Substitutions in a minibinder against a DUF4258 domain-containing protein

A phenylalanine on a target helix lay at the centre of the modelled site, surrounded by side chains from an 88-residue minibinder. The target was a DUF4258 domain-containing protein from unclassified candidate division KSB1. All structures and binding effects described here were calculated, and none was measured.

Target sequence: MAPVPEKILWLVSRGYIEFSGKGYKQLFAGPYDEDDVKNAILFGQVVKKERDETKVAKHKYTIIGPAQNGVSLYCCGKIRKKISGEEYFIITFHDDKS

Starting binder: NEEERPEELFRILIEHLKEKAKKYGKEFILRLVAALISGDDAAVEAVARAAPPAAAAYARRIWRKVKSLKRVRELRRLLAERGLRALQ

That residue, target Phe28, touched binder Leu9, Ile12, Leu13 and His16 in helix 1, Ile62 in helix 4 and Leu69 in the following loop. Nearby, binder Lys65 hydrogen-bonded to the target backbone, and binder Arg64 paired with target Asp33. Each mutant was made from, and compared with, the best binder so far, called the parent.

1. R5K increased predicted affinity and was carried forward. In helix 1, Arg5 had made no lasting contact, whereas lysine lay against target Glu18 and hydrogen-bonded to the backbone of target Phe19. Binder Arg71 also gained a salt bridge to that glutamate, while binder Glu2 and Glu4 each lost a contact. The smaller cationic group probably fitted better beside this strand.

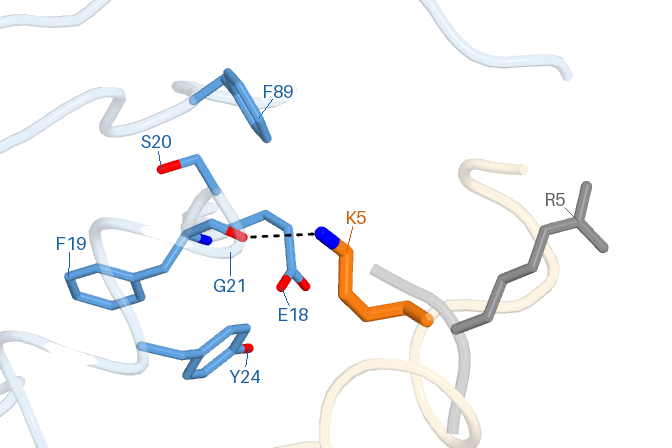
R5K near target Glu18 and Phe19, with the old side chain gray, the new one orange and target residues blue. Dashes in these pictures mark polar contacts in a single prediction; some don't hold up in repeat predictions, and the text doesn't count them.

2. K65E+K70A was strongly disfavored by the calculation, and the binder could not be placed reliably. The parent's Lys65 had bonded to the backbone of target Leu27, Gly30 and Tyr32, and its loop residue Lys70 had paired with target Glu18 and Glu87. Losing positive charge at either oxygen-rich site could explain the result.

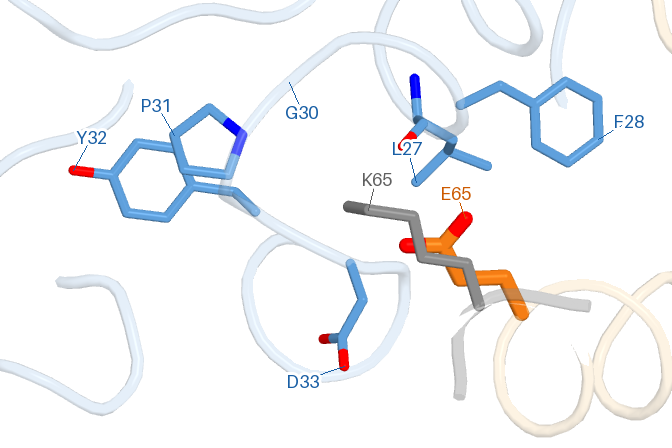
K65E beside target Leu27, Gly30 and Tyr32.

3. E2K+K5R underperformed in silico. Binder position 2 had no stable contact before or after, but restoring Arg5 gave up the contacts with target Glu18 and Phe19. Binder Lys70 and Arg71 also lost their salt bridges, and a new one from binder Glu4 to target Arg80 apparently did not compensate.

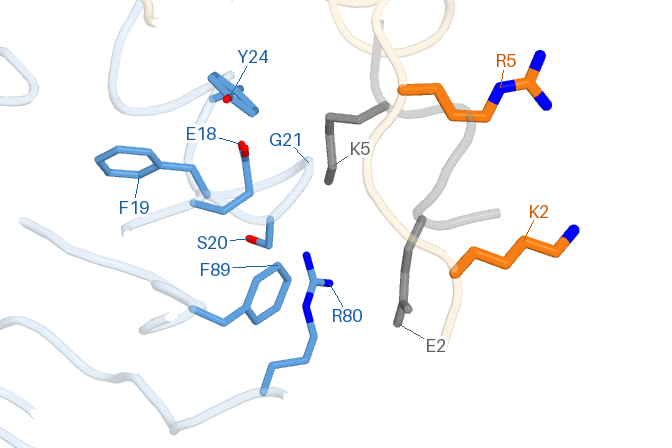
E2K+K5R with target Glu18, Phe19 and Arg80.

4. With L9Y+L13E+K65P, the modelled interface deteriorated sharply, leaving no dependable binding geometry. Both binder leucines had rested against target Phe28. Glutamate brought charge to that nonpolar patch, while proline removed the amine of binder Lys65 and may have distorted helix 4. The individual effects could not be separated.

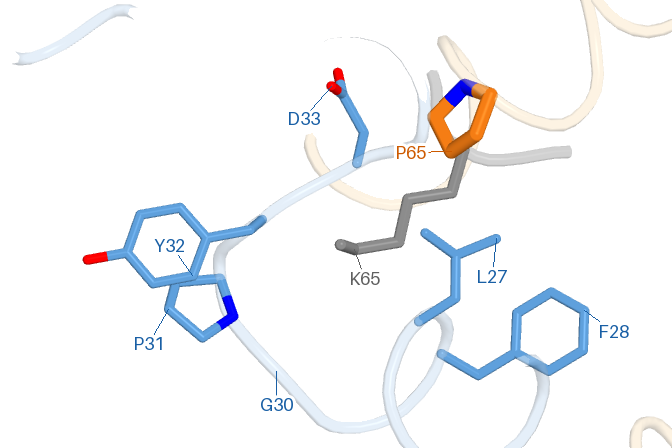
K65P, laid onto the parent's pose, near target Leu27, Gly30 and Tyr32.

5. K5Y+I12V left predicted affinity about unchanged, and the parent was kept. Valine preserved the isoleucine's packing against target Gly21, Tyr24, Lys25 and Phe28. Binder Tyr5 found no steady partner and binder Lys70 lost its salt bridges, while binder Glu8 settled against target Gly21. The lost lysine contacts therefore seemed dispensable in this combination.

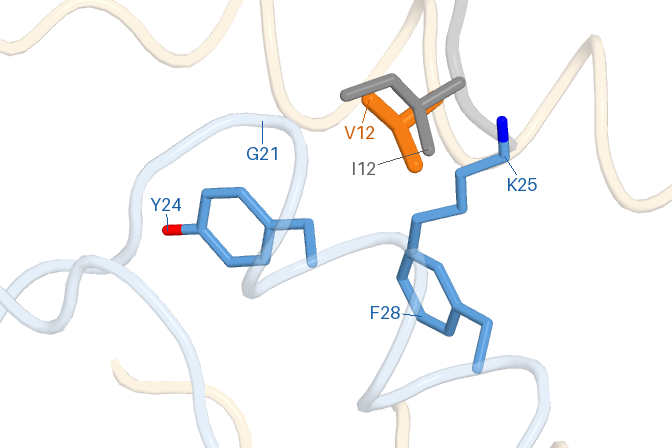
I12V among target Gly21, Tyr24, Lys25 and Phe28.

6. H16Y+L69Y+K70F was expected to be a much weaker binder, and its placement was uncertain. Binder His16 and Leu69 had both touched target Phe28, where larger rings may not have fitted. Phenylalanine also could not replace the salt bridges from binder Lys70 to target Glu18 and Glu87.

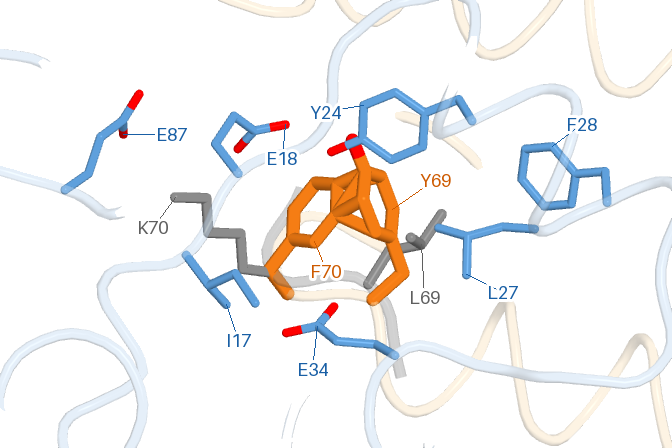
L69Y+K70F with target Glu18, Tyr24, Phe28 and Glu87.

7. I62Q greatly decreased predicted affinity. The helix 4 isoleucine had only grazed target Phe28, and glutamine formed a hydrogen bond to that residue's backbone. However, binder Lys5 lost its hold on target Glu18 and Phe19, and binder Lys65 exchanged a backbone bond at target Tyr32 for one at Phe28. In this parent, the rearrangement seemed to cost more than the new bonds supplied.

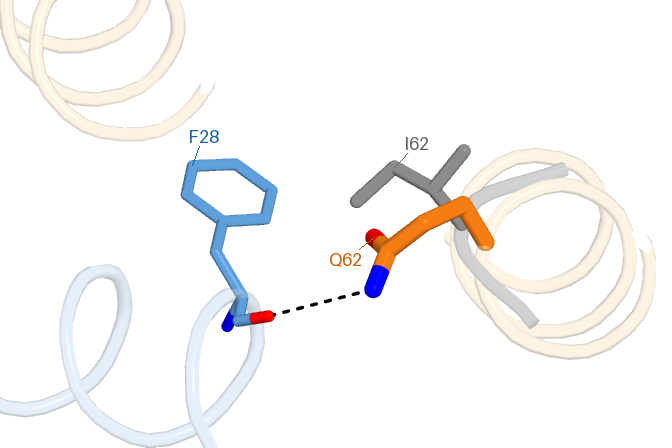
I62Q beside target Phe28.

8. The calculation heavily disfavored E8K+L13E+K65L and gave no trustworthy complex. Binder Glu8 had merely brushed target Gly21, so the other substitutions were the likelier causes. One put a carboxylate where leucine had covered target Phe28, and the other removed the amine that had bonded to the target backbone.

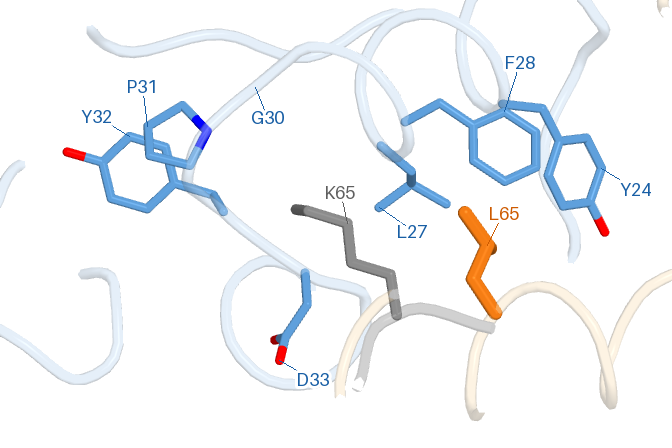
K65L near target Leu27, Gly30, Tyr32 and Asp33.

9. N1D+L69N+K70R performed about like the parent in silico and was not retained. The binder shifted, with its Asn69 touching target Leu27 and bonding to Glu34 in place of the leucine's packing against target Tyr24 and Phe28. Binder Lys5 and Arg70 were disengaged. New salt bridges from binder Asp1 and Glu3 to target Lys78 and Arg80, respectively, may have offset those losses.

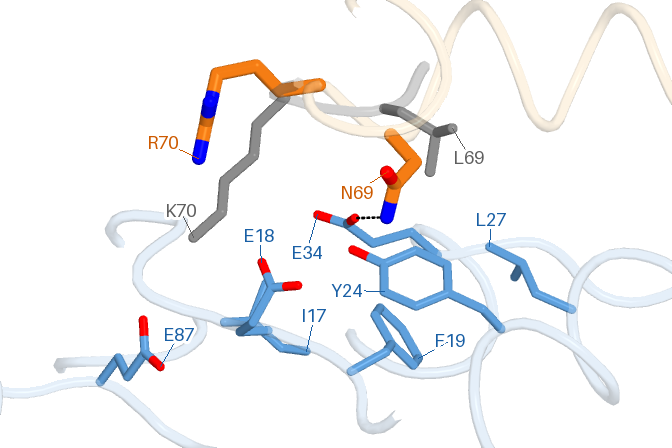
L69N+K70R with target Glu18, Tyr24, Leu27 and Glu34.

10. Predicted affinity decreased with E8H+R71A. Binder His8 made no persistent contact, and alanine removed the loop's salt bridge from position 71 to target Glu18. Binder Lys5 lost its contacts too. These losses apparently outweighed any relief of repulsion between the arginine and target Lys82.

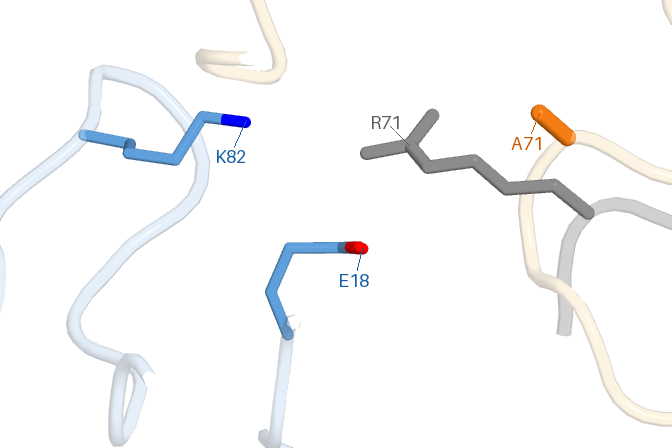
R71A near target Glu18 and Lys82.

11. K5F+L13I underperformed by a wide margin in silico. Binder Phe5 lay against target Glu18 and Tyr24 but lacked the lysine's hydrogen bond. Binder Ile13 still touched target Phe28, yet its neighbour Ile12 no longer did, and binder Lys70 lost its bond to target Ile17. Either substitution could have unsettled the seating of helix 1.

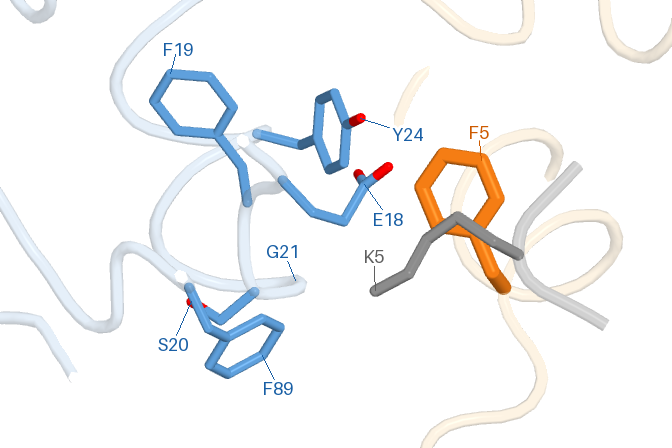
K5F beside target Glu18, Phe19 and Tyr24.

12. E2R+H16F+R64K was expected to be a far weaker binder, with no well-defined docking. Binder Glu2 had lacked a steady partner, His16 had leaned on target Phe28, and binder Arg64 had paired with target Asp33. A bulkier, nonpolar ring or a shorter cation may have fitted poorly, but the contacts did not establish a cause.

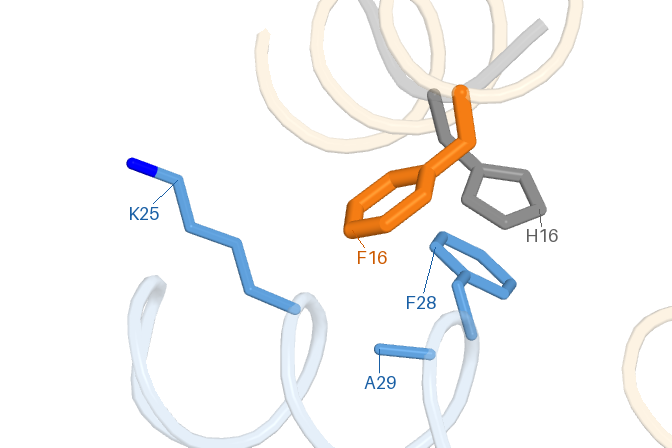
H16F near target Lys25, Phe28 and Ala29.

13. K5R+L9F+V66W made the modelled interface deteriorate severely. Binder Phe9 kept the leucine's contact with target Tyr24 but not with Phe28, and neither Arg5 nor Trp66 of the binder engaged the target. Binder Ile12, Lys65 and Lys70 each lost a contact, suggesting that added bulk disturbed the wider fit.

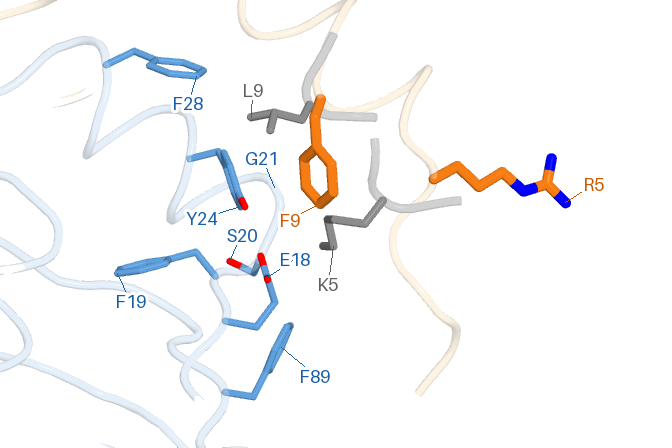
K5R+L9F with target Glu18, Tyr24 and Phe28.

14. E8Q+K70R was favored by the calculation and became the parent. Binder Gln8 skimmed target Gly21, as glutamate had. Binder Arg70 kept the salt bridges to target Glu18 and Glu87, though not the backbone bond to Ile17. Arginine's broad charged group or the removal of a negative charge may have helped, but no new contact accounted for the gain.

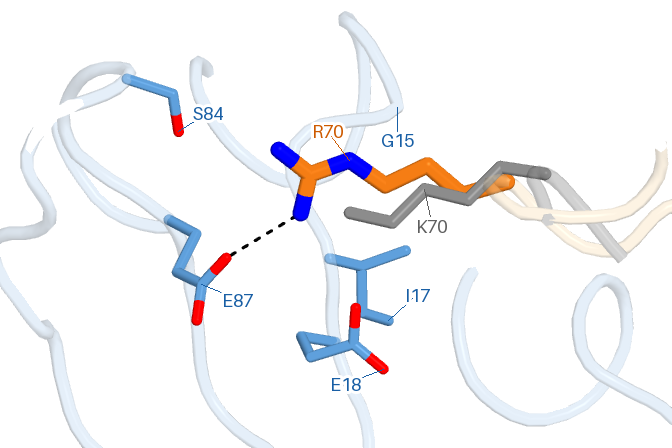
K70R near target Ile17, Glu18 and Glu87.

15. V66M+L69N decreased predicted affinity steeply. Binder Met66 made no stable contact, and Asn69 again left target Phe28 for Leu27 and Glu34. The binder shifted, detaching its Lys5 from the target strand and its Ile12 from target Tyr24. The similar shift in mutant 9 implicated asparagine, whose cost may have been masked there by the accompanying substitutions.

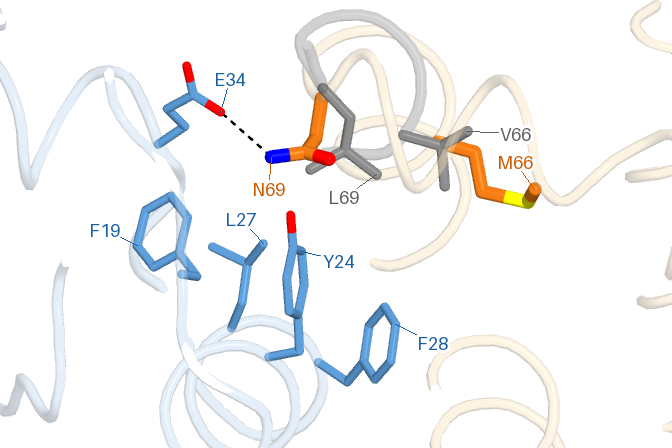
V66M+L69N with target Leu27, Phe28 and Glu34.

16. V66A+S68E markedly underperformed in silico. Alanine lost the valine's slight contact with target Phe28. Binder Glu68, in helix 4, bonded to the backbone of target Glu34 but sat close to target Asp33 and Asp35. Repulsion there may have driven the accompanying shift, in which binder Lys5 and Ile12 lost contacts.

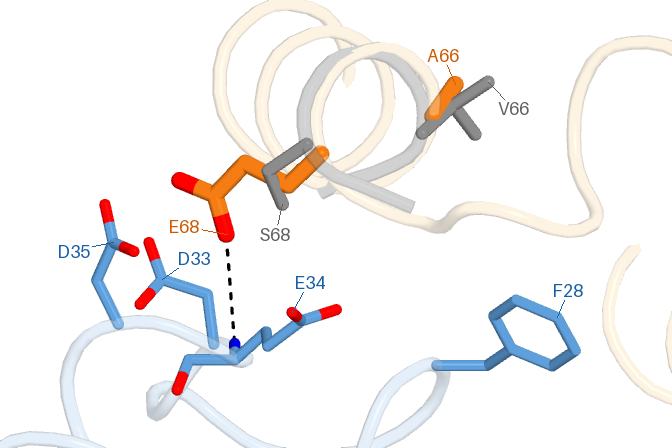
V66A+S68E near target Phe28, Asp33, Glu34 and Asp35.

17. With A43V+A50G+V66M, the modelled interface improved, and all three substitutions were kept. Binder positions 43 and 50, in helix 3, had no steady target contact before or after, and methionine gave up the valine's light touch on target Phe28. Binder Ser68 now rested against target Asp33 and bonded to the backbone of target Glu34. The benefit was presumably indirect, perhaps through packing within the binder.

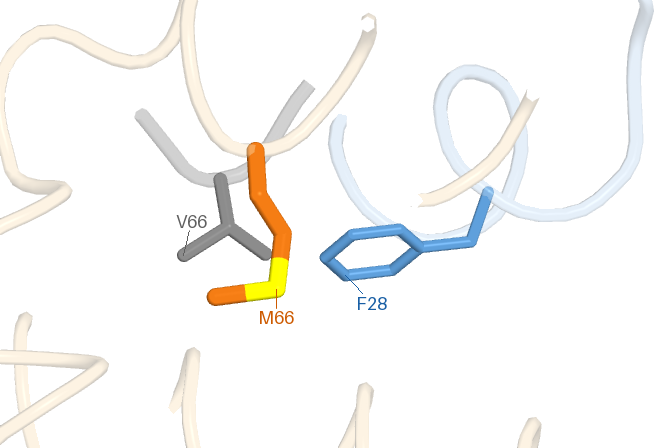
V66M beside target Phe28.

18. P6D+I62Q outperformed the parent in silico and replaced it. Binder Asp6, like the proline, had no lasting target contact. Binder Gln62, His16 and Lys65 all gained hydrogen bonds to the backbone of target Phe28, and binder Ser68 gained one to that of target Asp35. Binder Lys65 lost its bond to target Tyr32, and binder Arg70 its links to target Glu34 and Glu87. Unlike in mutant 7, binder Lys5 stayed engaged, so P6D or the substitutions adopted in between may have let the glutamine fit.

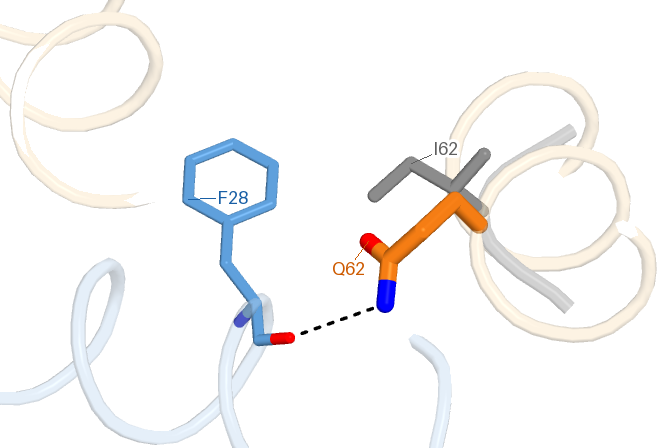
I62Q next to target Phe28.

19. K65A+R71Q was strongly disfavored by the calculation. Binder Ala65 could not reproduce the lysine's bonds to the backbone of target Leu27, Phe28 and Gly30. Binder Gln71 hydrogen-bonded to target Glu18 and Tyr24 but formed no salt bridge, and binder Lys5 disengaged. Either lost cation could have contributed.

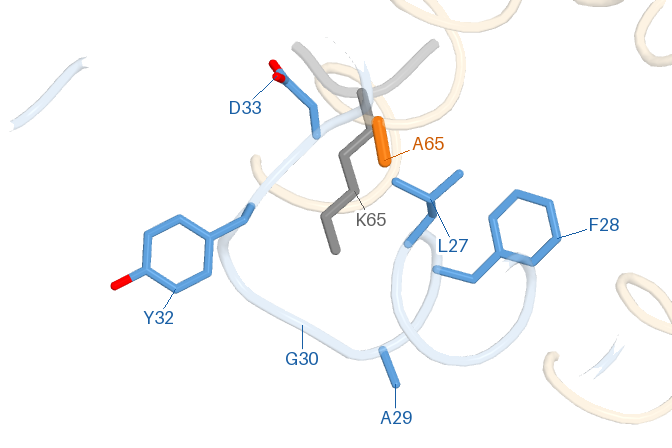
K65A near target Leu27, Phe28, Gly30 and Asp33.

The best design was mutant 18, which carried R5K+P6D+E8Q+A43V+A50G+I62Q+V66M+K70R. It was expected to be a much stronger binder than the starting design, and its interface was predicted with confidence.

Final binder: NEEEKDEQLFRILIEHLKEKAKKYGKEFILRLVAALISGDDAVVEAVARGAPPAAAAYARRQWRKMKSLRRVRELRRLLAERGLRALQ

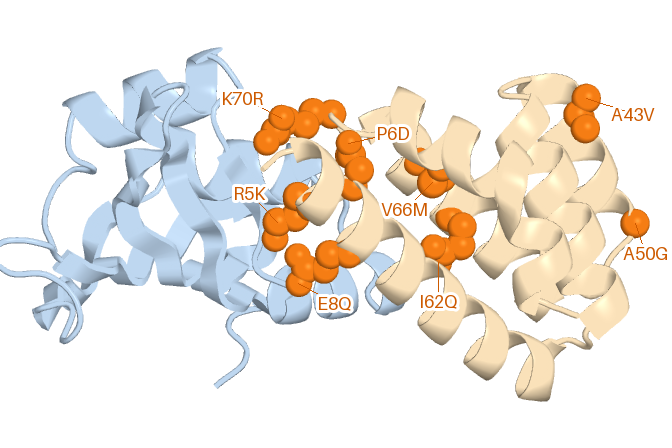
The final complex, with the target pale blue, the binder pale orange and side chains that differ from the start as orange spheres.

Against this target, the predictions favored aliphatic side chains at binder positions 9, 12, 13 and 69 around target Phe28 and Tyr24, with valine tolerated at 12 in one combination. They also favored hydrogen-bond donors facing the target backbone from Leu27 to Gly30. Binder Lys65 appeared central there, since every mutant that replaced it fared far worse, although it was never changed alone. Binder His16 and Gln62 joined this network, but the glutamine was favored only alongside other substitutions.

At the edges, the predictions favored cations facing the target's acids: binder Lys5, Arg70 and Arg71 near target Glu18, and binder Arg64 near target Asp33 and Asp36. Small, neutral Ser68 of the binder suited the same acidic stretch. The changes to avoid, judged from combined substitutions, were larger aromatic rings at binder positions 9, 16, 66 and 69, acids at 13, 65 and 68, a pose-shifting asparagine at 69, and loss of positive charge at 65, 70 or 71.